# Mutating a nanobody against a Pseudomonas GAF domain protein

The target is a GAF domain protein from Pseudomonas: MHQPVPPVQYTPPGLDWLELQAINEVEGLSNVLQLVLLLTGLKFAAIGKFNEENWVAYIVNDEMHLGLEPGSTIPNEVAICTKVMQEHTPLIMPRISDDPAYRSHPNVIKFGLQAYISMPIFLINGEFFGTLCATAPYPADVLGNEKTLDSMKLFSRLSGQLLSLNPAHLA

The starting nanobody, numbered sequentially along its chain: QVQLAESGGGLVQPGGSLRLSCSASGGLFDYMLLGWYRQAPGKQRELVASITDFLYDHTNYADSVKGRFTISRDNVEKRVYLEMNNLKPEDTAVYYCNAKENFKDYWGQGTQVTVSS

A model of the two together, with the target as the first chain:
Amino acid sequence: MHQPVPPVQYTPPGLDWLELQAINEVEGLSNVLQLVLLLTGLKFAAIGKFNEENWVAYIVNDEMHLGLEPGSTIPNEVAICTKVMQEHTPLIMPRISDDPAYRSHPNVIKFGLQAYISMPIFLINGEFFGTLCATAPYPADVLGNEKTLDSMKLFSRLSGQLLSLNPAHLA
Amino acid sequence: QVQLAESGGGLVQPGGSLRLSCSASGGLFDYMLLGWYRQAPGKQRELVASITDFLYDHTNYADSVKGRFTISRDNVEKRVYLEMNNLKPEDTAVYYCNAKENFKDYWGQGTQVTVSS
Repeated sequence: MHQPVPPVQYTPPGLDWLELQAINEVEGLSNVLQLVLLLTGLKFAAIGKFNEENWVAYIVNDEMHLGLEPGSTIPNEVAICTKVMQEHTPLIMPRISDDPAYRSHPNVIKFGLQAYISMPIFLINGEFFGTLCATAPYPADVLGNEKTLDSMKLFSRLSGQLLSLNPAHLA
Repeated sequence: QVQLAESGGGLVQPGGSLRLSCSASGGLFDYMLLGWYRQAPGKQRELVASITDFLYDHTNYADSVKGRFTISRDNVEKRVYLEMNNLKPEDTAVYYCNAKENFKDYWGQGTQVTVSS
């Protein structure tokens, strides 16, 4: 066995190492999304991957019933977070109606979104993966709070670490 | 609403050093893309250096200033700095502080840097 192996870990019966890492990735990412919703009071959170044409939902926690599932796609030209992908800086809108560029955005209007946050996700090799996004149908002043934003930054960093457990994301 | 004010410009001899400072008010300083641009007479404004504070500290420098200039930030004092060493006559320009928040640019009024014998 020549793969790097964390100290003191054992493979459970019936799973190989790659399967165990994939389970830990998904459970960890699901926990990150749950913590995002608990911390912010928002009702939808997702991690999505950008490819050349689309934002693709990788994992979702959807209390708003927006209908996004893992594998769902949004074309880059209509995704709210496309500039996060282009510029590698976050989008933070405690009250979307205060932002002239986004208050008339088609998906903001279609889904009645009133608060939105999106953080870039980088893998451990420094490559951009996608975004950690969350939203609600009401304003969320907590998104203007620096400690909340520091937590969101750490959740995005943790998400990148968890995603990096899956070697398919690393080139 | 974001307001920026530069200081620290001046006249310096070639090979000398200057430190520019920019204070920011309004907005979410810790989550801005911060930078310094410069504009020499008759030229377009160009990026000199930028800094972010997301996941990995990413600094970006124009090739002409790499190794001579250092950008930094102080999140407590809400300031961004440009340390300029080994200055050359070609560095003569008005230097502008820039902040980008939710993809909107905000600019200071600029500070003159002149490198001359």

All structures and binding changes here are computed predictions, and none has been checked by experiment.

1. H58R, in CDR2, increases predicted affinity and becomes the current lead. The histidine only grazes target F122, the arginine finds no lasting partner, and binder L55 loses its packing against target K153. These contacts do not explain the gain.

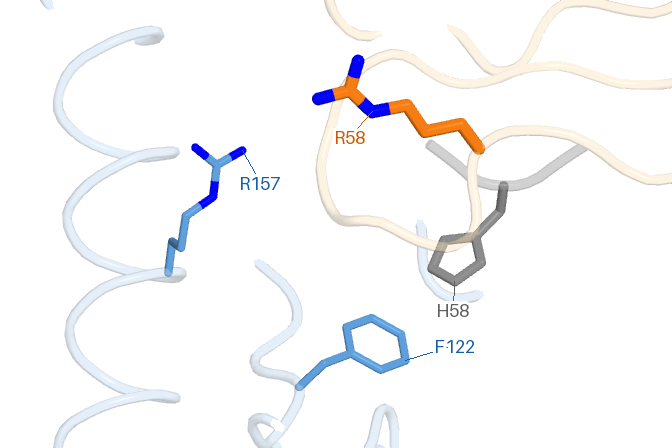
H58R near target F122 and R157, with the old side chain in gray, the new one in orange and target residues in blue. Throughout, dashed lines are the polar contacts of just the one model drawn; the text goes by what most predictions agree on, which may be fewer bonds.

2. Y31F, in CDR1, leaves computed binding about level, so the tyrosine stays. Removing the hydroxyl costs the hydrogen bonds to target D150 and the backbone of L149 and D150. The ring still rests on target P90, I92, L149 and K153 and adds M119, so extra nonpolar contact may offset the loss.

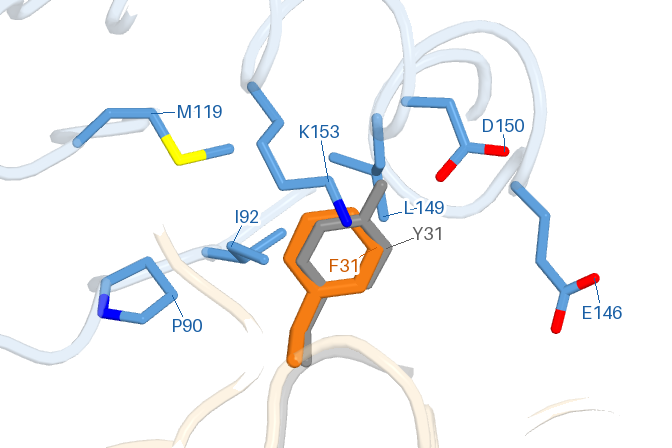
Y31F among target P90, I92, M119, L149, D150 and K153.

3. L28R/T52V/Y56V is predicted to stabilize the complex, and all three mutations carry forward. In CDR1, residue 28 keeps target L149 but leaves I92. In CDR2, V52 meets target T89 where threonine had no regular partner, and V56 keeps F122 while releasing G126. Binder R58 now hydrogen-bonds to target H88, and binder L33 settles against target E87. With the mutations made together, none can take the credit alone.

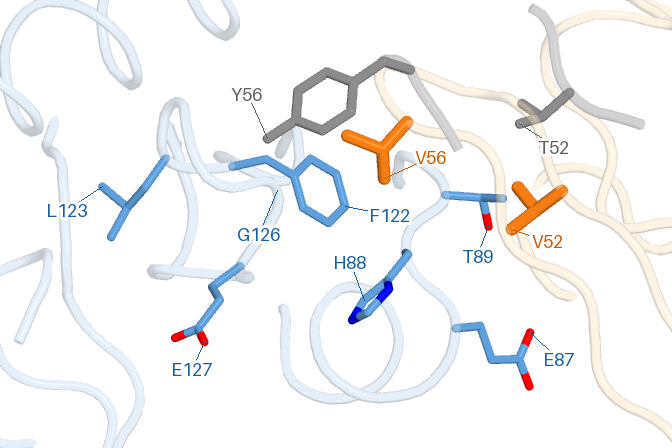
T52V and Y56V beside target H88, T89, F122 and G126.

4. With R58A, computed binding goes down, and the current lead stands. The arginine both hydrogen-bonds to target H88 and lies against it, while alanine makes no lasting contact. Binder L33 also comes away from target E87. A long, polar side chain seems useful for reaching this target loop.

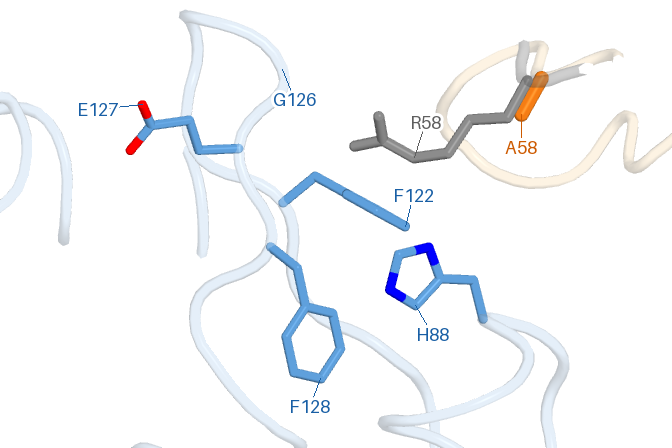
R58A near target H88, F122 and G126.

5. K100H, in CDR3, is expected to be a much weaker binder and is dropped. Histidine still touches target E87, but a hydrogen bond replaces the lysine's salt bridge, and binder L33 loses its contact with that glutamate. A short, mostly neutral ring is probably a poor substitute for a flexible, positive chain beside this acidic residue.

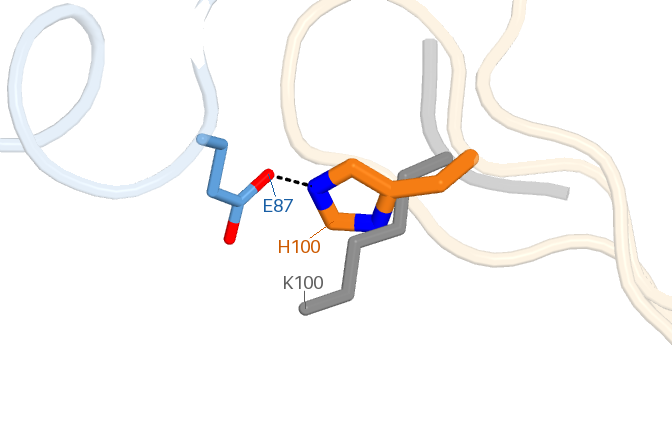
K100H next to target E87.

6. R58H/K100N/F103I sharply lowers predicted affinity, so the lead is unchanged. The variant replaces the arginine on target H88, the lysine on E87 and the CDR3 phenylalanine that covers K83, V84, E87, P90 and L91. No reliable binding arrangement emerges, and the loss cannot be assigned to any one mutation.

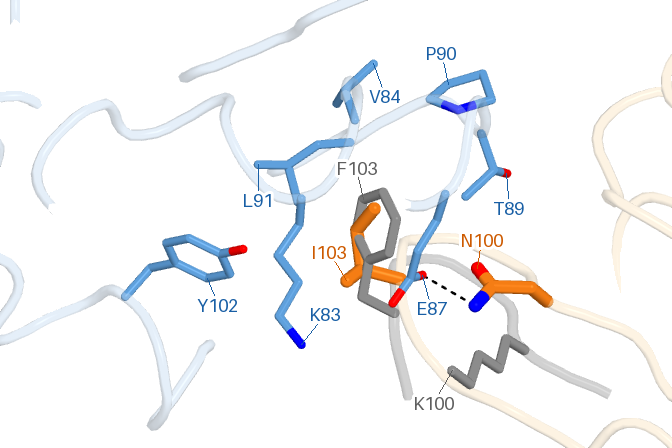
K100N and F103I with target K83, V84, E87, P90 and L91.

7. R58Y is far inferior by the score and is set aside. The model cannot place this variant on the target with confidence, so its contacts are unknown. Tyrosine can donate a hydrogen bond, but its rigid, uncharged ring may be unable to meet target H88 as arginine does.

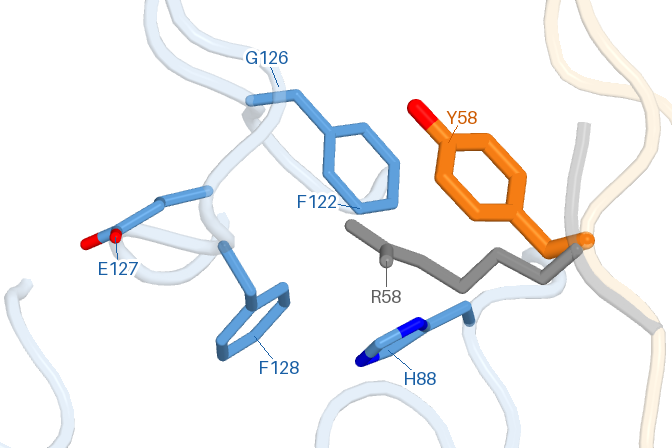
R58Y laid onto the earlier design's pose, near target H88, F122 and F128.

8. F103G raises computed binding and takes over as the current lead. Glycine gives up the ring's broad packing and merely brushes target K83, E87, L91 and Y102. Binder K100 even loses its salt bridge to target E87, though binder R28 gains one to target E146. Less bulk or a more flexible CDR3 may let the nanobody sit differently, but the contacts alone do not settle the cause.

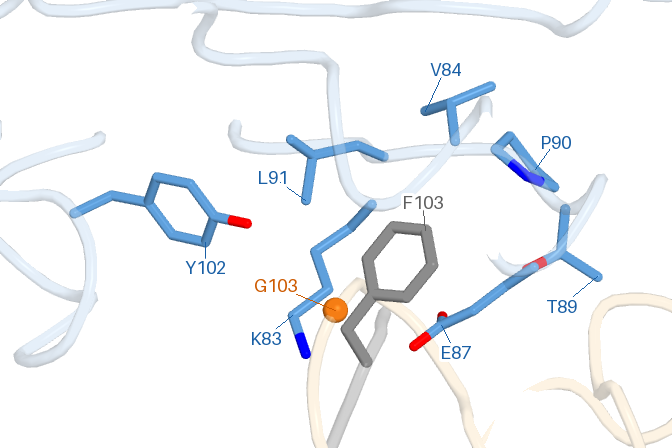
F103G facing target K83, E87, L91 and Y102.

9. Y31F, now on the G103 background, makes no clear difference to predicted affinity and is not kept. Both rings contact target P90, I92 and L149, and phenylalanine again adds M119. Binder R28 and D30 gain salt bridges to target D150 and K153, respectively, with no net benefit. The ring appears to be what this nonpolar patch needs, with the hydroxyl optional.

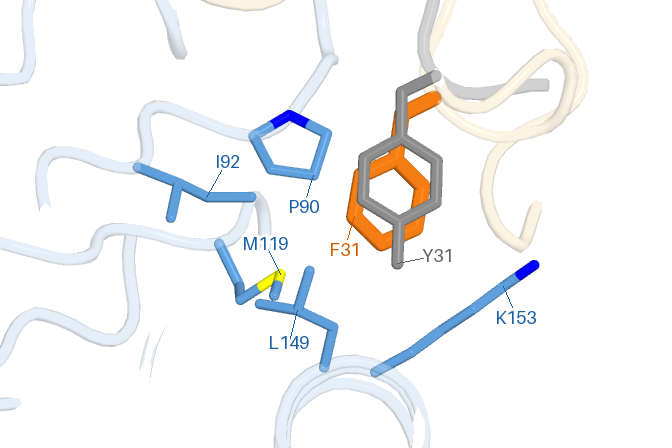
Y31F against target P90, I92, M119 and L149.

10. K100R is predicted to destabilize the complex, so the lysine remains. Arginine keeps the packing on target E87 and forms a salt bridge with it, but also brings its positive charge close to target K83. That repulsion may outweigh the new pairing. Binder R58 also loses a hydrogen bond to the backbone of target G126.

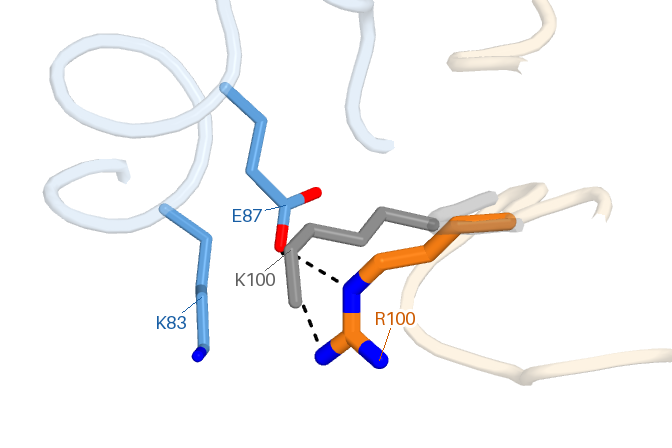
K100R with target K83 and E87.

11. D57K, in CDR2, is superior by the score and becomes the current lead. Neither side chain holds a contact with the target. Next door, binder R58 regains its packing on target H88, while binder L55 leaves target P120. The benefit is presumably indirect, perhaps through loop shape or longer-range attraction to a target with a net negative charge.

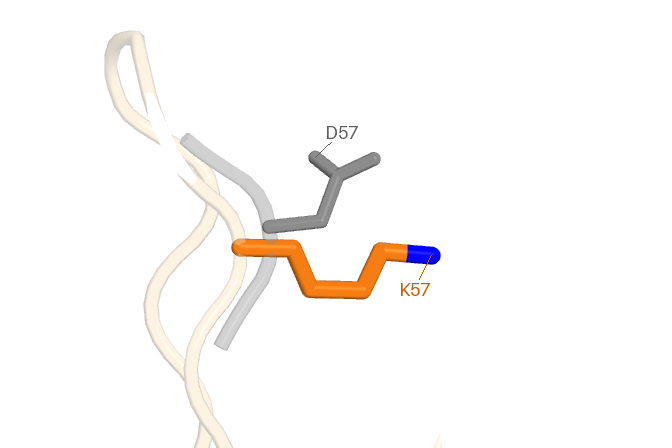
D57K, with no target residue close enough to be drawn.

12. For G103P, predicted affinity is essentially unchanged, and the glycine is retained. Proline turns glancing contact into packing on target L91, M93, D99 and Y102. However, binder N102 loses its hydrogen bond to the target I92 backbone, and binder R28 lets go of target G144 and E146. Gains and losses may cancel. Since rigid proline does as well as glycine, small size seems a likelier requirement here than flexibility.

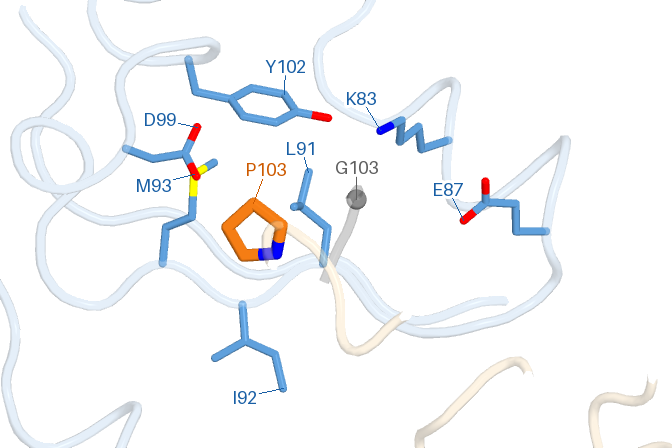
G103P near target L91, M93, D99 and Y102.

13. R58P sends computed binding steeply down and is discarded. Proline has no side-chain donor to replace the arginine's hydrogen bond to target H88, and it may also distort the backbone of CDR2. The modelled complex is too uncertain to distinguish these explanations.

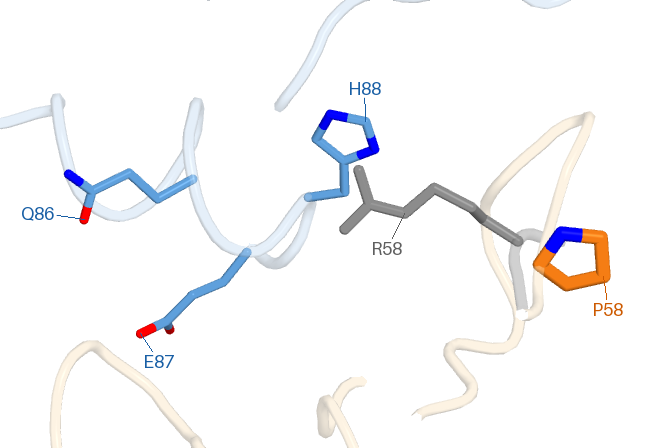
R58P laid onto the earlier design's pose, beside target Q86, E87 and H88.

14. V52R/K100E/N102T is predicted to bind far more weakly, and the current lead holds. In that lead, binder V52 touches target H88, K100 lies along E87, and N102 hydrogen-bonds to the backbone of I92 on a target strand. The variant has no dependable placement. Putting a glutamate beside target E87 is a plausible problem, though that change is not tested alone.

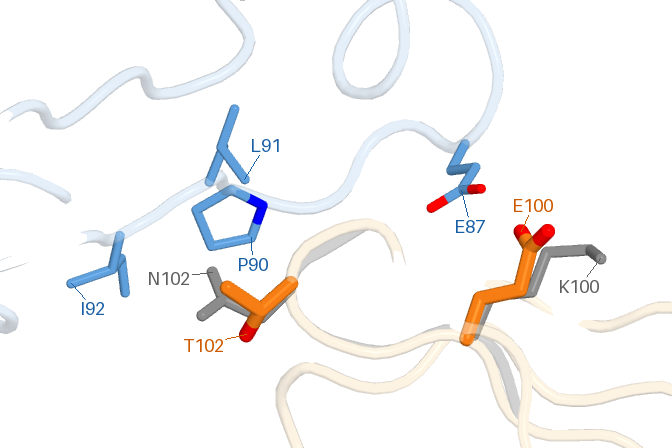
K100E and N102T laid onto the earlier design's pose, near target E87, P90, L91 and I92.

15. L33S/V52Y/F54R is predicted to destabilize the complex greatly and is not adopted. It replaces the binder's nonpolar contacts with target E87 and H88, along with the CDR2 ring that spans target P90, M119, P120 and K153. Arginine seems ill suited to that largely nonpolar patch and its neighboring lysine, but the binding geometry is unresolved and the individual effects are unknown.

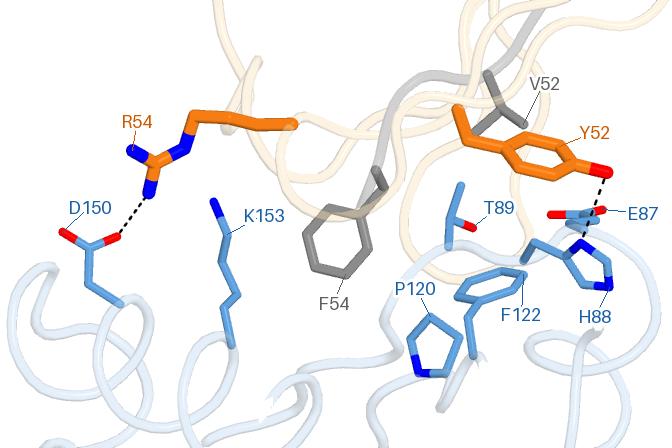
V52Y and F54R with target H88, T89, P120 and K153.

16. L33T, in CDR1, causes a large drop in predicted affinity, so the leucine stays. Threonine trades packing against target E87 for a hydrogen bond to that residue's backbone. The bond apparently cannot make up for the lost nonpolar bulk, which may also support the binder's own loops.

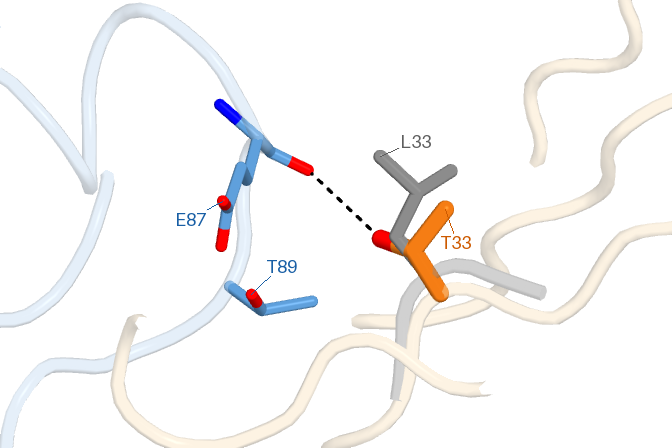
L33T beside target E87 and T89.

17. R58L/K100I/N102D is expected to be a far weaker binder and is left behind. Nonpolar side chains replace those facing target H88 and E87, and aspartate lacks the side-chain donor that asparagine can offer the target I92 backbone. Any of these could contribute, and the prediction gives no trustworthy complex to inspect.

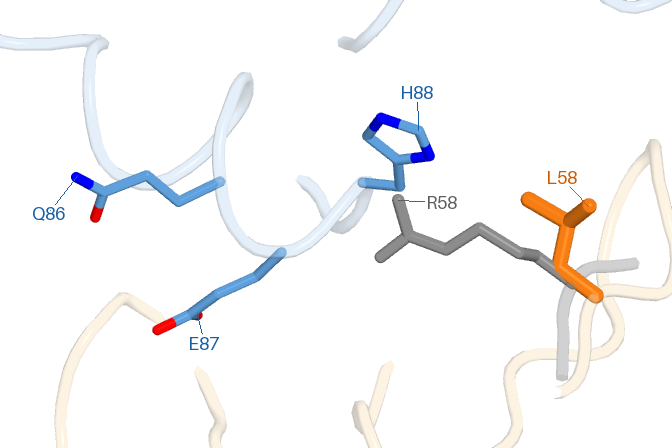
R58L laid onto the earlier design's pose, near target Q86, E87 and H88.

18. With F54H, computed binding falls a long way, and the phenylalanine is kept. Histidine still contacts target P90, P120 and K153 but loses M119, and binder R58 stops packing on target H88. The smaller, more polar ring probably fills this hydrophobic patch less well.

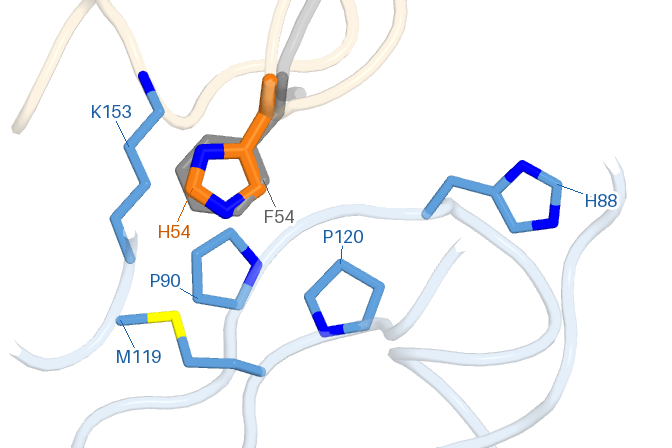
F54H among target P90, M119, P120 and K153.

The best design overall is variant 11, which carries L28R/T52V/Y56V/D57K/H58R/F103G. It has a confidently modelled interface and is predicted to bind far better than the starting nanobody.

Its sequence is: QVQLAESGGGLVQPGGSLRLSCSASGGRFDYMLLGWYRQAPGKQRELVASIVDFLVKRTNYADSVKGRFTISRDNVEKRVYLEMNNLKPEDTAVYYCNAKENGKDYWGQGTQVTVSS

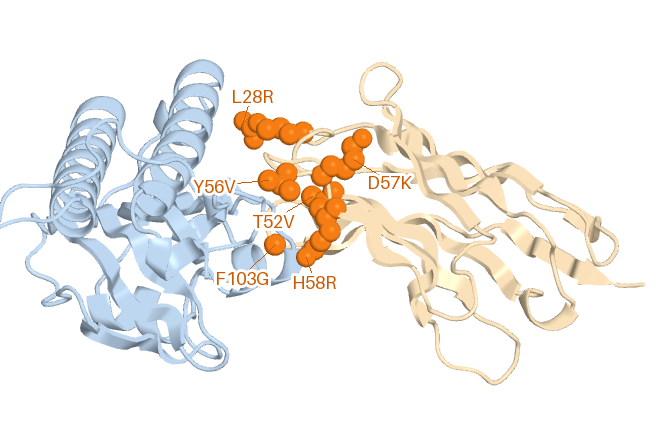
The final complex, with the target in pale blue, the binder in pale orange and the side chains that differ from the start as orange spheres.

Against this target, the predictions favor a nonpolar center. Binder F54 covers target P90, M119 and P120, while an aromatic ring at 31, either tyrosine or phenylalanine, covers P90, I92 and L149. Binder L33 rests against target E87, V52 against H88, and L55 and V56 against F122. The single mutations give the clearest support to a hydrophobic ring at 54 and a bulky nonpolar side chain at 33.

Around that center, the predictions favor particular positive residues: arginine at 58 for target H88, lysine at 100 alongside target E87, and lysine over aspartate at 57, despite its lack of direct contact. A compact glycine or proline suits 103. Binder R28 and K104 pair with target E146 and D99, respectively, and binder N102 bonds to the target I92 backbone, though none of these is tested in isolation.

The changes to avoid, by these predictions, are polar replacements at 33 or 54, loss of the arginine at 58, a return to a large ring at 103, and replacement of K100, even by arginine, whose charge comes close to target K83.